# Reading a Binder Surface, Residue by Residue: Colicin D Immunity Protein Domain

The target is a colicin D immunity protein domain-containing protein from Pseudomonadota.

Target sequence: MMFNQEVRKRVTDLHIFLHKAERYLPECDDGDAFVTMVFDHFETKPQFLSNEECEEILLELWKAYKEGRLD

Starting binder, a 90-residue minibinder: MSARRRRRRRRRRRRRRRRRRRLSGARRYYRRMLLLAYRFSRRDPELFYYFGELIDAAYEAALGAPNPEERLARLFARFSEMLERFRAAA

Predicted complex (target, then binder):
Amino acid sequence: MMFNQEVRKRVTDLHIFLHKAERYLPECDDGDAFVTMVFDHFETKPQFLSNEECEEILLELWKAYKEGRLD
Amino acid sequence: MSARRRRRRRRRRRRRRRRRRRLSGARRYYRRMLLLAYRFSRRDPELFYYFGELIDAAYEAALGAPNPEERLARLFARFSEMLERFRAAA
């Protein structure tokens, strides 16, 4: 087919991860607590991203949330 | 309430903060674009998949070119502006 299944899987995994993670945003006091909460509750992460990269994207999500930029 | 649940061995800890400073700048813009696409299309997974595929292709193209971080920084800025215009035009 025209679509790259590997790319689609990576993008899908990331969407699921972020969508589940954002549920914890109101429950946390700071970004480090948010990252810890997510990793404590999730058994898997997007495989194309390292643990450090997942941490960074979660901190950016937290920052957007705190700054009112997460519609 | 801080859970403090620290169930120590399940949580890896503080060292994660130090390692953030070693990540590639080009890869960082890649992740920032993916997050920006997610924020824009939170309720529309198909739209996120569309942006994600374009971002992934652009990332691979930038890695094959000179100055990939600079190229991706410019792309990130343009992508951000495009999304802002879409929101304003809604």
């Amino acid at each position: 087919m025209m679509f790259n299944q590997e790319v689609r899987k990576r993008v899908t995994d990331l969407h699921i991860f972020l969508h589940k993670a954002e549920r914890y945003l109101p429950e946390c006091d700071d970004g480090d607590a948010f990252v810890t909460m997510v990793f404590d509750h999730f058994e898997t992460k997007p495989q194309f991203l390292s643990n450090e990269e997942c941490e960074e994207i979660l901190l950016e999500l937290w920052k957007a949330y705190k700054e009112g930029r997460l519609d | 309430m801080s859970a403090r649940r620290r169930r120590r061995r399940r949580r890896r800890r503080r060292r994660r903060r130090r390692r953030r400073r070693r990540l590639s700048g080009a890869r960082r813009y890649y992740r920032r674009m993916l997050l920006l696409a997610y924020r824009f299309s939170r309720r529309d997974p198909e739209l996120f998949y569309y942006f994600g595929e374009l971002i992934d292709a652009a990332y691979e193209a930038a890695l094959g070119a000179p100055n990939p971080e600079e190229r991706l920084a410019r792309l990130f800025a343009r992508f951000s502006e495009m999304l802002e215009r879409f929101r304003a035009a809604a």

Every structure and every outcome described here was computed; nothing was measured in a laboratory.

## Phenylalanine in place of Arg31

Arg31 sits on the binder's second helix. What happens if its charged side chain becomes an aromatic ring?

The candidate is predicted to bind much more weakly, so Arg31 stays. In the starting design, Arg31 touches the target's Leu49 and Glu53 and forms a salt bridge with that glutamate. Phe31 keeps both neighbors and adds Ile57, but it cannot pair with the acid. The lost charge pairing probably costs more here than the extra nonpolar contact returns.

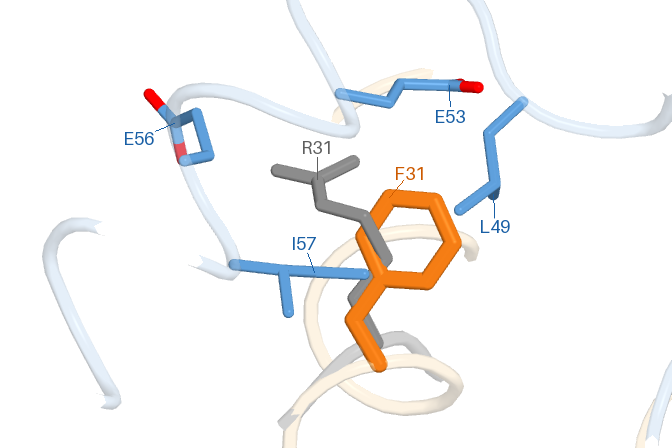
Phenylalanine (orange) in place of Arg31 (gray), near the target's Leu49, Glu53, Glu56 and Ile57 (blue). Throughout, dashed lines are the polar contacts of just the one model drawn; a bond that most other predictions lack is treated as absent in the text.

## Histidine in place of Asp56

On the third helix, Asp56 touches the target's Val7 and forms a salt bridge with its Arg10. Does the design need that acid?

In this setting, apparently not: the candidate is predicted to bind about as well as the starting design, which remains the working design. His56 still touches Val7, but the salt bridge is gone. That pairing may contribute little in this version of the interface.

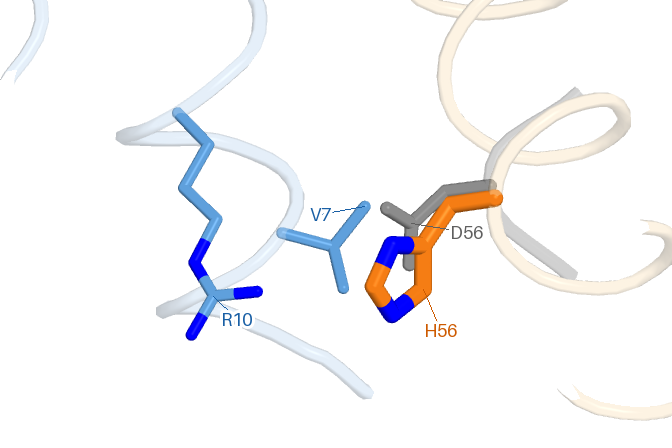
Histidine in place of Asp56, near the target's Val7 and Arg10.

## Phenylalanine in place of Leu34

Leu34, on the second helix, lies against the target's Leu14 and Phe48. Would a larger nonpolar side chain do better?

This replacement is computed to be unfavorable, and Leu34 is kept. Phe34 holds both contacts and gains Val11. Nearby, the binder's Glu53 loses its salt bridge with the target's Arg8, while the binder's Glu46 picks one up. With more contact and a worse result, size is a plausible culprit: the bulkier ring may be harder to accommodate.

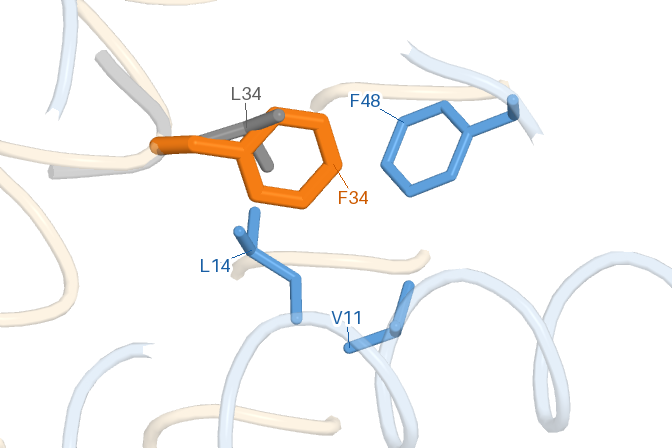
Phenylalanine in place of Leu34, near the target's Val11, Leu14 and Phe48.

## Phenylalanine in place of Tyr49

Tyr49, on the third helix, touches the target's Val11, Thr12 and His15. Does its hydroxyl group matter?

The prediction shows no real difference, so the working design keeps Tyr49. Phe49 retains only the contact with Val11. The aromatic ring, which both side chains share, may be what counts most here.

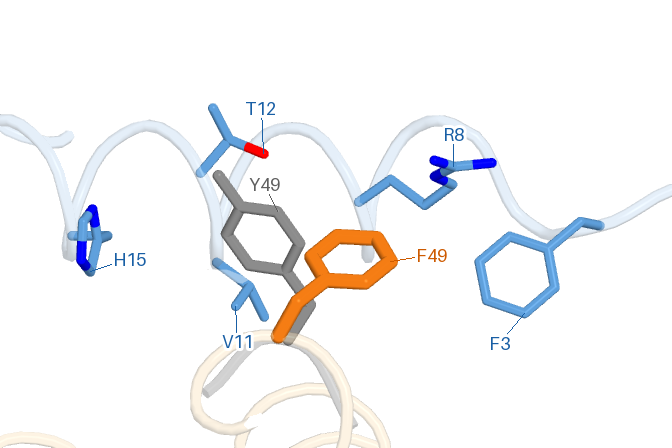
Phenylalanine in place of Tyr49, near the target's Phe3, Arg8, Val11, Thr12 and His15.

## Lysine for Arg16, isoleucine for Tyr30, histidine for Arg31, aspartate for Arg39

Here four residues change together: Arg16 on the first helix, and Tyr30, Arg31 and Arg39 on the second. Can the interface absorb all four?

A large predicted loss follows, and none of the four is carried forward. In the working design, Arg16 pairs with the target's Glu55 and Arg31 with its Glu53, Tyr30 touches Phe48, and Arg39 hydrogen-bonds to the backbone of Arg69. The new complex has no reliably predicted arrangement, so its contacts cannot be compared. Reversing the charge at position 39 may contribute, but the edits cannot be separated.

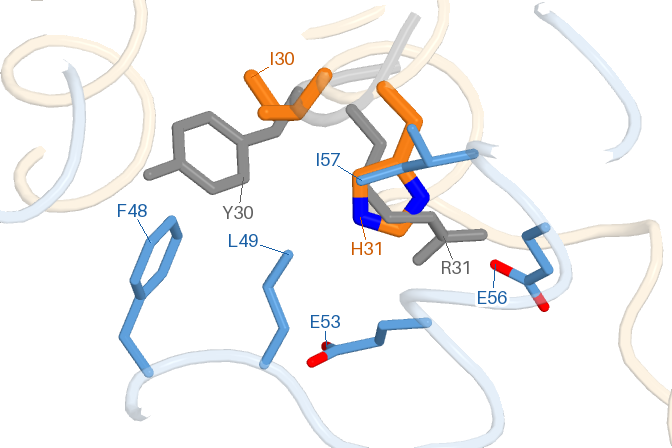
Histidine in place of Arg31 and isoleucine in place of Tyr30, near the target's Phe48, Leu49, Glu53, Glu56 and Ile57.

## Lysine in place of Arg11

Arg11 belongs to the arginine-rich first helix. Does it matter which positive side chain stands there?

The candidate is expected to have essentially unchanged affinity, and Arg11 stays. Neither side chain makes a steady contact with the target, and both are positively charged, so a flat result is unsurprising.

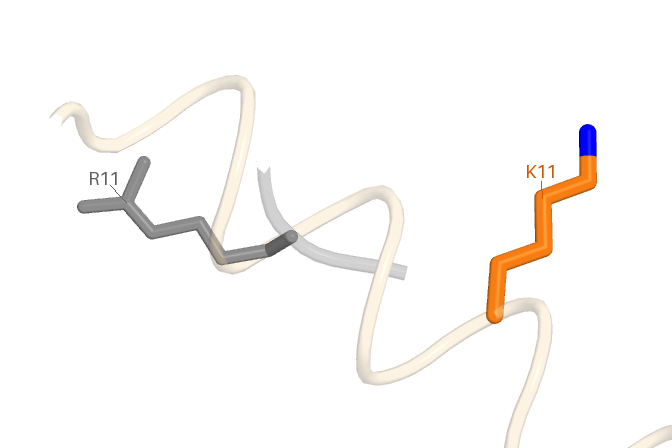
Lysine in place of Arg11, with no target residue close enough to be drawn.

## Tyrosine for Arg20, phenylalanine for Arg31, arginine for Ser41, glutamine for Glu60

This candidate takes two arginines away, adds one elsewhere and neutralizes an acid. Phe31 returns, this time in company. Does the company change the outcome?

The combination comes out ahead in the prediction, and all four replacements enter the working design. Arg20 gives up a salt bridge with the target's Glu56, and Tyr20 finds no steady contact. Phe31 again trades its pairing with Glu53 for nonpolar contact, including Ile57. Arg41 forms salt bridges with Glu22 and Asp71 and hydrogen-bonds to the backbone of Leu70, where Ser41 had no steady contact. Gln60 now rests against Arg10, which Glu60 only grazed.

Arg41's new pairings are a likely contributor, since they place positive charge beside two acids. Still, no single replacement can claim the gain.

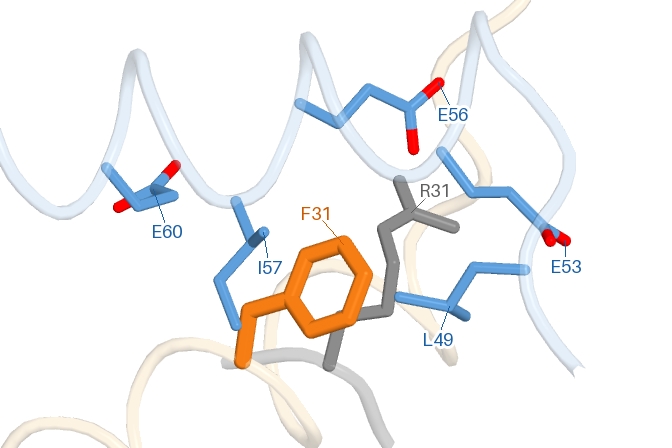
Phenylalanine in place of Arg31, near the target's Leu49, Glu53, Glu56, Ile57 and Glu60.

## Leucine in place of Glu53

The binder's Glu53, on the third helix, now touches the target's Phe3, Val7, Arg8 and Val11, without a salt bridge to Arg8. Would a nonpolar side chain suit this spot better?

Yes, according to the prediction: the replacement is expected to enhance affinity, and Leu53 joins the working design. It touches the same four residues, while the neighboring Tyr50 gains contact with Phe3 and Asp56 with Val11. Three of Leu53's four neighbors are nonpolar, which probably favors leucine over a charged side chain. As a single edit, it gives a clear reading of this position.

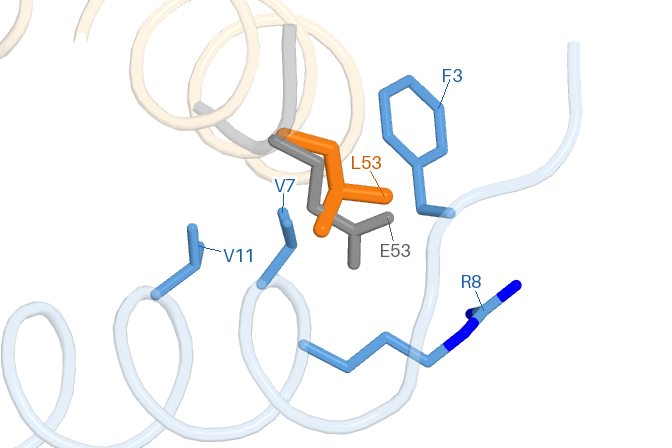
Leucine in place of the binder's Glu53, near the target's Phe3, Val7, Arg8 and Val11.

## Methionine in place of Leu34

Position 34 now touches only the target's Leu14. Is a longer, more flexible nonpolar side chain acceptable?

It is predicted to perform on a par with leucine, so Leu34 remains. Met34 keeps the Leu14 contact. Around it, Tyr30 and Leu35 gain nonpolar contacts, while Arg27 loses a salt bridge with Glu56 and Arg39 a hydrogen bond to the backbone of Asp71. Methionine is nonpolar and close to leucine in size, which may explain why it is tolerated where phenylalanine was not.

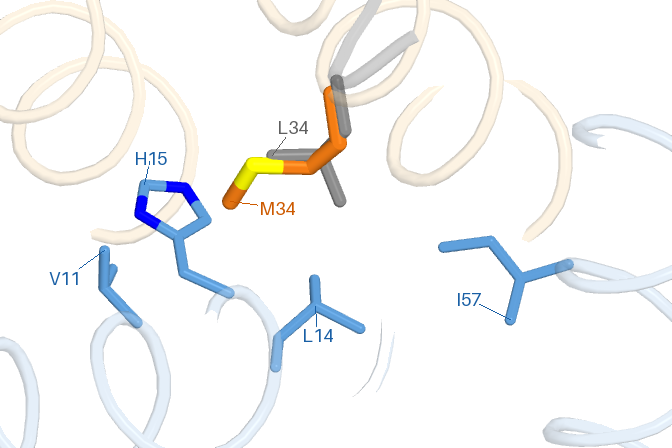
Methionine in place of Leu34, near the target's Val11, Leu14, His15 and Ile57.

## Serine for Arg39, alanine for Arg41, leucine for Arg42, glutamate for Asp56

Three second-helix arginines lose their charge together, while Asp56 becomes a longer acid. Can the design spare those arginines?

The candidate is predicted to bind far more weakly, and the working design is unchanged. Before, Arg41 and Arg42 both paired with the target's Glu22, and Arg39 hydrogen-bonded to the backbone of Asp71. Afterwards, Ser39 and Leu42 make only marginal contact, Ala41 makes none that is steady, and the binder shifts on the target. Glu56 keeps the salt bridge with Arg10. Losing three positive charges beside acidic residues is a reasonable explanation, though their shares cannot be told apart.

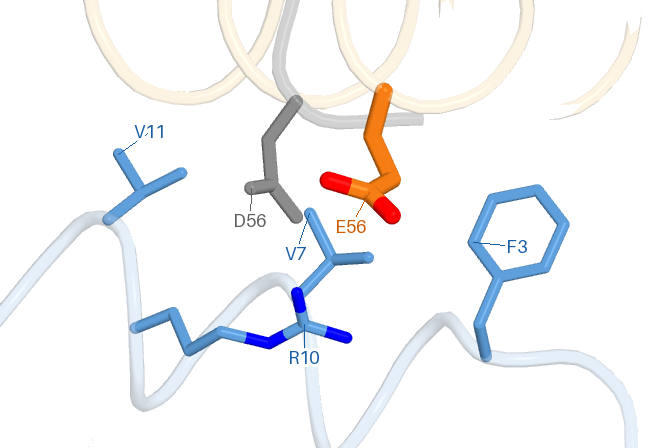
Glutamate in place of Asp56, near the target's Phe3, Val7, Arg10 and Val11.

## Serine in place of Tyr29

Tyr29 is on the second helix but has no steady contact with the target. Does trimming it to serine matter?

Predicted affinity barely moves, and Tyr29 is retained. Ser29 makes no steady contact either. Elsewhere, Tyr38 gains a hydrogen bond to the backbone of His19 while Arg39 loses its own to Asp71, with no clear net effect.

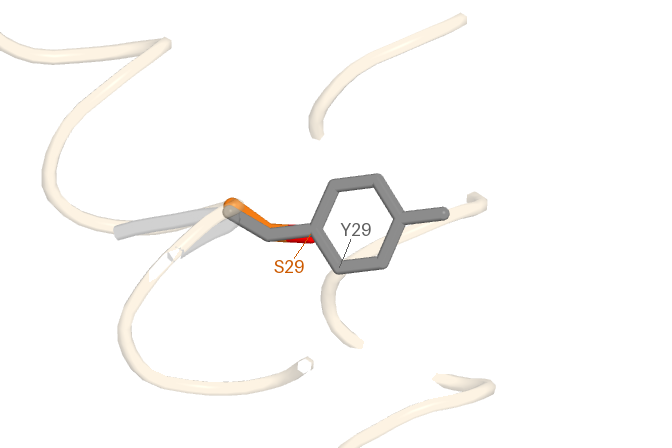
Serine in place of Tyr29, with no target residue close enough to be drawn.

## Glutamate for Arg13, alanine for Arg16, glutamate for Arg41, alanine for Tyr49

Two arginines become acids, a third becomes alanine, and Tyr49 loses its ring. What is left of the interface?

Affinity is expected to be sharply reduced, and all four replacements are dropped. In the working design, Arg13 pairs with the target's Asp32, Arg41 pairs with Glu22, and Tyr49 touches Val11; Arg16 has no steady contact. The prediction offers no dependable placement for the new binder. Placing negative charges where arginines had met acids probably hurts, but the contribution of each edit stays unknown.

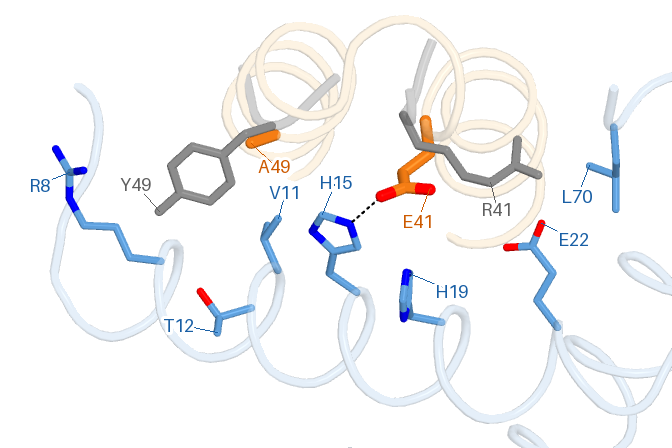
Glutamate in place of Arg41 and alanine in place of Tyr49, near the target's Arg8, Val11, Thr12, His15, His19, Glu22 and Leu70.

## Leucine for Arg18, alanine for Arg19, leucine for Phe31, tyrosine for Phe48

Two first-helix arginines without steady contacts become nonpolar, Phe31 loses its ring, and the binder's Phe48 gains a hydroxyl. Do these changes add up to anything?

Overall, the candidate comes out level with the working design, which stands. Leu31 touches only the target's Glu53, whereas Phe31 also reached Leu49, Glu56 and Ile57. Tyr48 keeps the contact with His15 and adds a hydrogen bond to His19. Gains and losses may offset one another, but the contacts do not settle it.

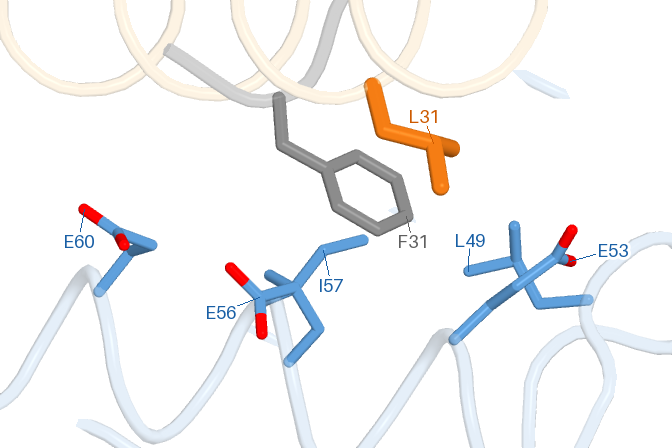
Leucine in place of Phe31, near the target's Leu49, Glu53, Glu56, Ile57 and Glu60.

## Lysine for Arg19, threonine for Leu35, glycine for Phe48, glutamate for Gln60

This set shrinks two nonpolar side chains, Leu35 on the second helix and Phe48 on the third, and restores the acid at position 60. Does a new charge pair make up for lost bulk?

The answer is a large predicted loss, so nothing carries over. Glu60 does form a salt bridge with the target's Arg10. But Thr35 has only faint contact with Ile57 and Glu60, where Leu35 rested on Glu60 and Leu61, and Gly48 hardly reaches His15. Position 19 has no steady contact either way. The missing nonpolar bulk is a likely factor, though the edits came together.

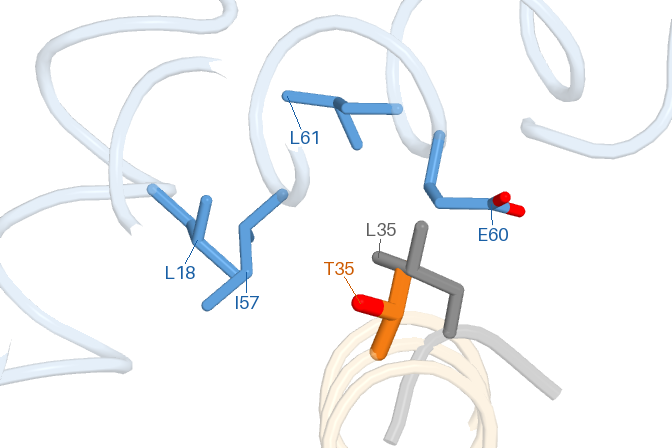
Threonine in place of Leu35, near the target's Leu18, Ile57, Glu60 and Leu61.

## Isoleucine in place of Asp56

Leucine suited position 53, so might a nonpolar side chain also work at position 56, where Asp56 touches Val7, Arg10 and Val11 and pairs with Arg10?

This replacement is computed to be strongly unfavorable, and Asp56 stays. Ile56 only skims those three residues and cannot form the salt bridge. Tyr50 and Ala57 also lose contact with Phe3, and Gln60 with Arg10. Since histidine gave up the same salt bridge earlier at no predicted cost, that loss alone is not a full explanation; the wider loosening may matter more.

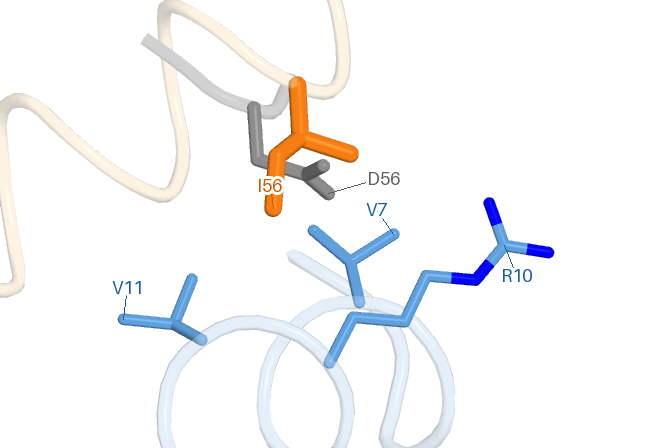
Isoleucine in place of Asp56, near the target's Val7, Arg10 and Val11.

## Leucine in place of Met82

Met82 lies on the fourth helix, without steady contact with the target. Does exchanging one nonpolar side chain for another register?

It makes no appreciable difference in the prediction, and Met82 is kept. Leu82 also lacks a steady target contact, consistent with the flat result.

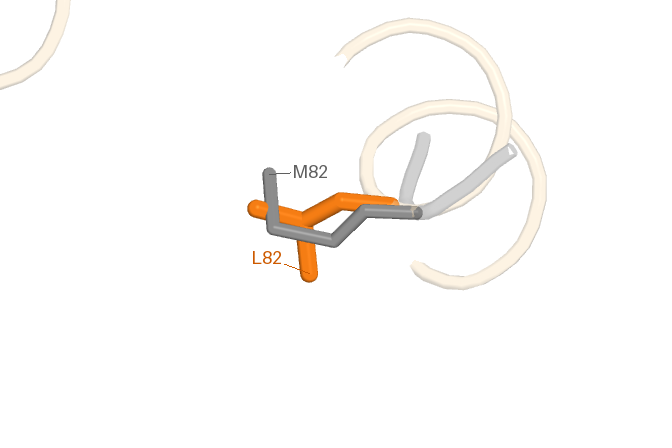
Leucine in place of Met82, with no target residue close enough to be drawn.

## The design that remains

The best design overall is the starting binder with Tyr20, Phe31, Arg41, Leu53 and Gln60. It is predicted to bind more tightly than the start.

Final binder sequence: MSARRRRRRRRRRRRRRRRYRRLSGARRYYFRMLLLAYRFRRRDPELFYYFGLLIDAAYQAALGAPNPEERLARLFARFSEMLERFRAAA

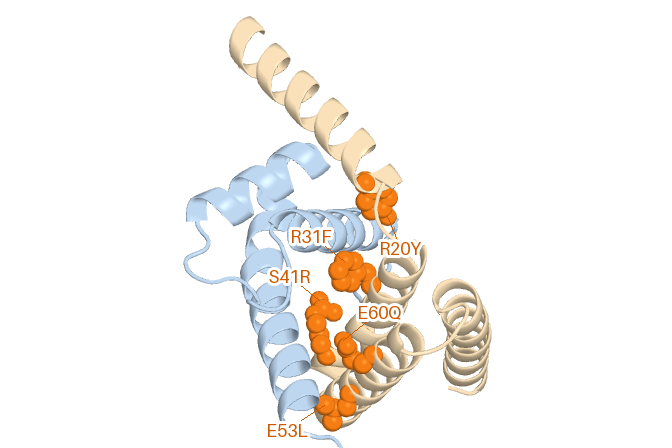
The whole final complex, with the target in pale blue, the binder in pale orange and the side chains that differ from the start as orange spheres.

## What this target wants from a binder

The predictions favor a nonpolar side chain at position 53, against the target's Phe3, Val7 and Val11; this is the clearest lesson, because leucine was tested there alone. Position 34 favors leucine or methionine over the larger phenylalanine. Nonpolar bulk at 35 and an aromatic at 48 also look worth keeping, though the evidence against smaller side chains comes from a combined change.

Around the target's Glu22 and Asp71, the predictions favor arginines at 39, 41 and 42. Removing them together, or placing an acid at 39 or 41 within a larger set, went with large predicted losses. Arg13, facing Asp32, fits the same pattern with the same doubt.

Position 56 favors aspartate over isoleucine in the final setting, while histidine was tolerated only in the starting one. Position 31 also depends on context: phenylalanine was unfavorable alone, yet part of a favorable set. At 49, an aromatic ring appears sufficient.

What to avoid, then, is negative charge facing the target's acids, lost bulk at nonpolar contacts, and the assumption that a replacement will behave the same way once its surroundings have changed.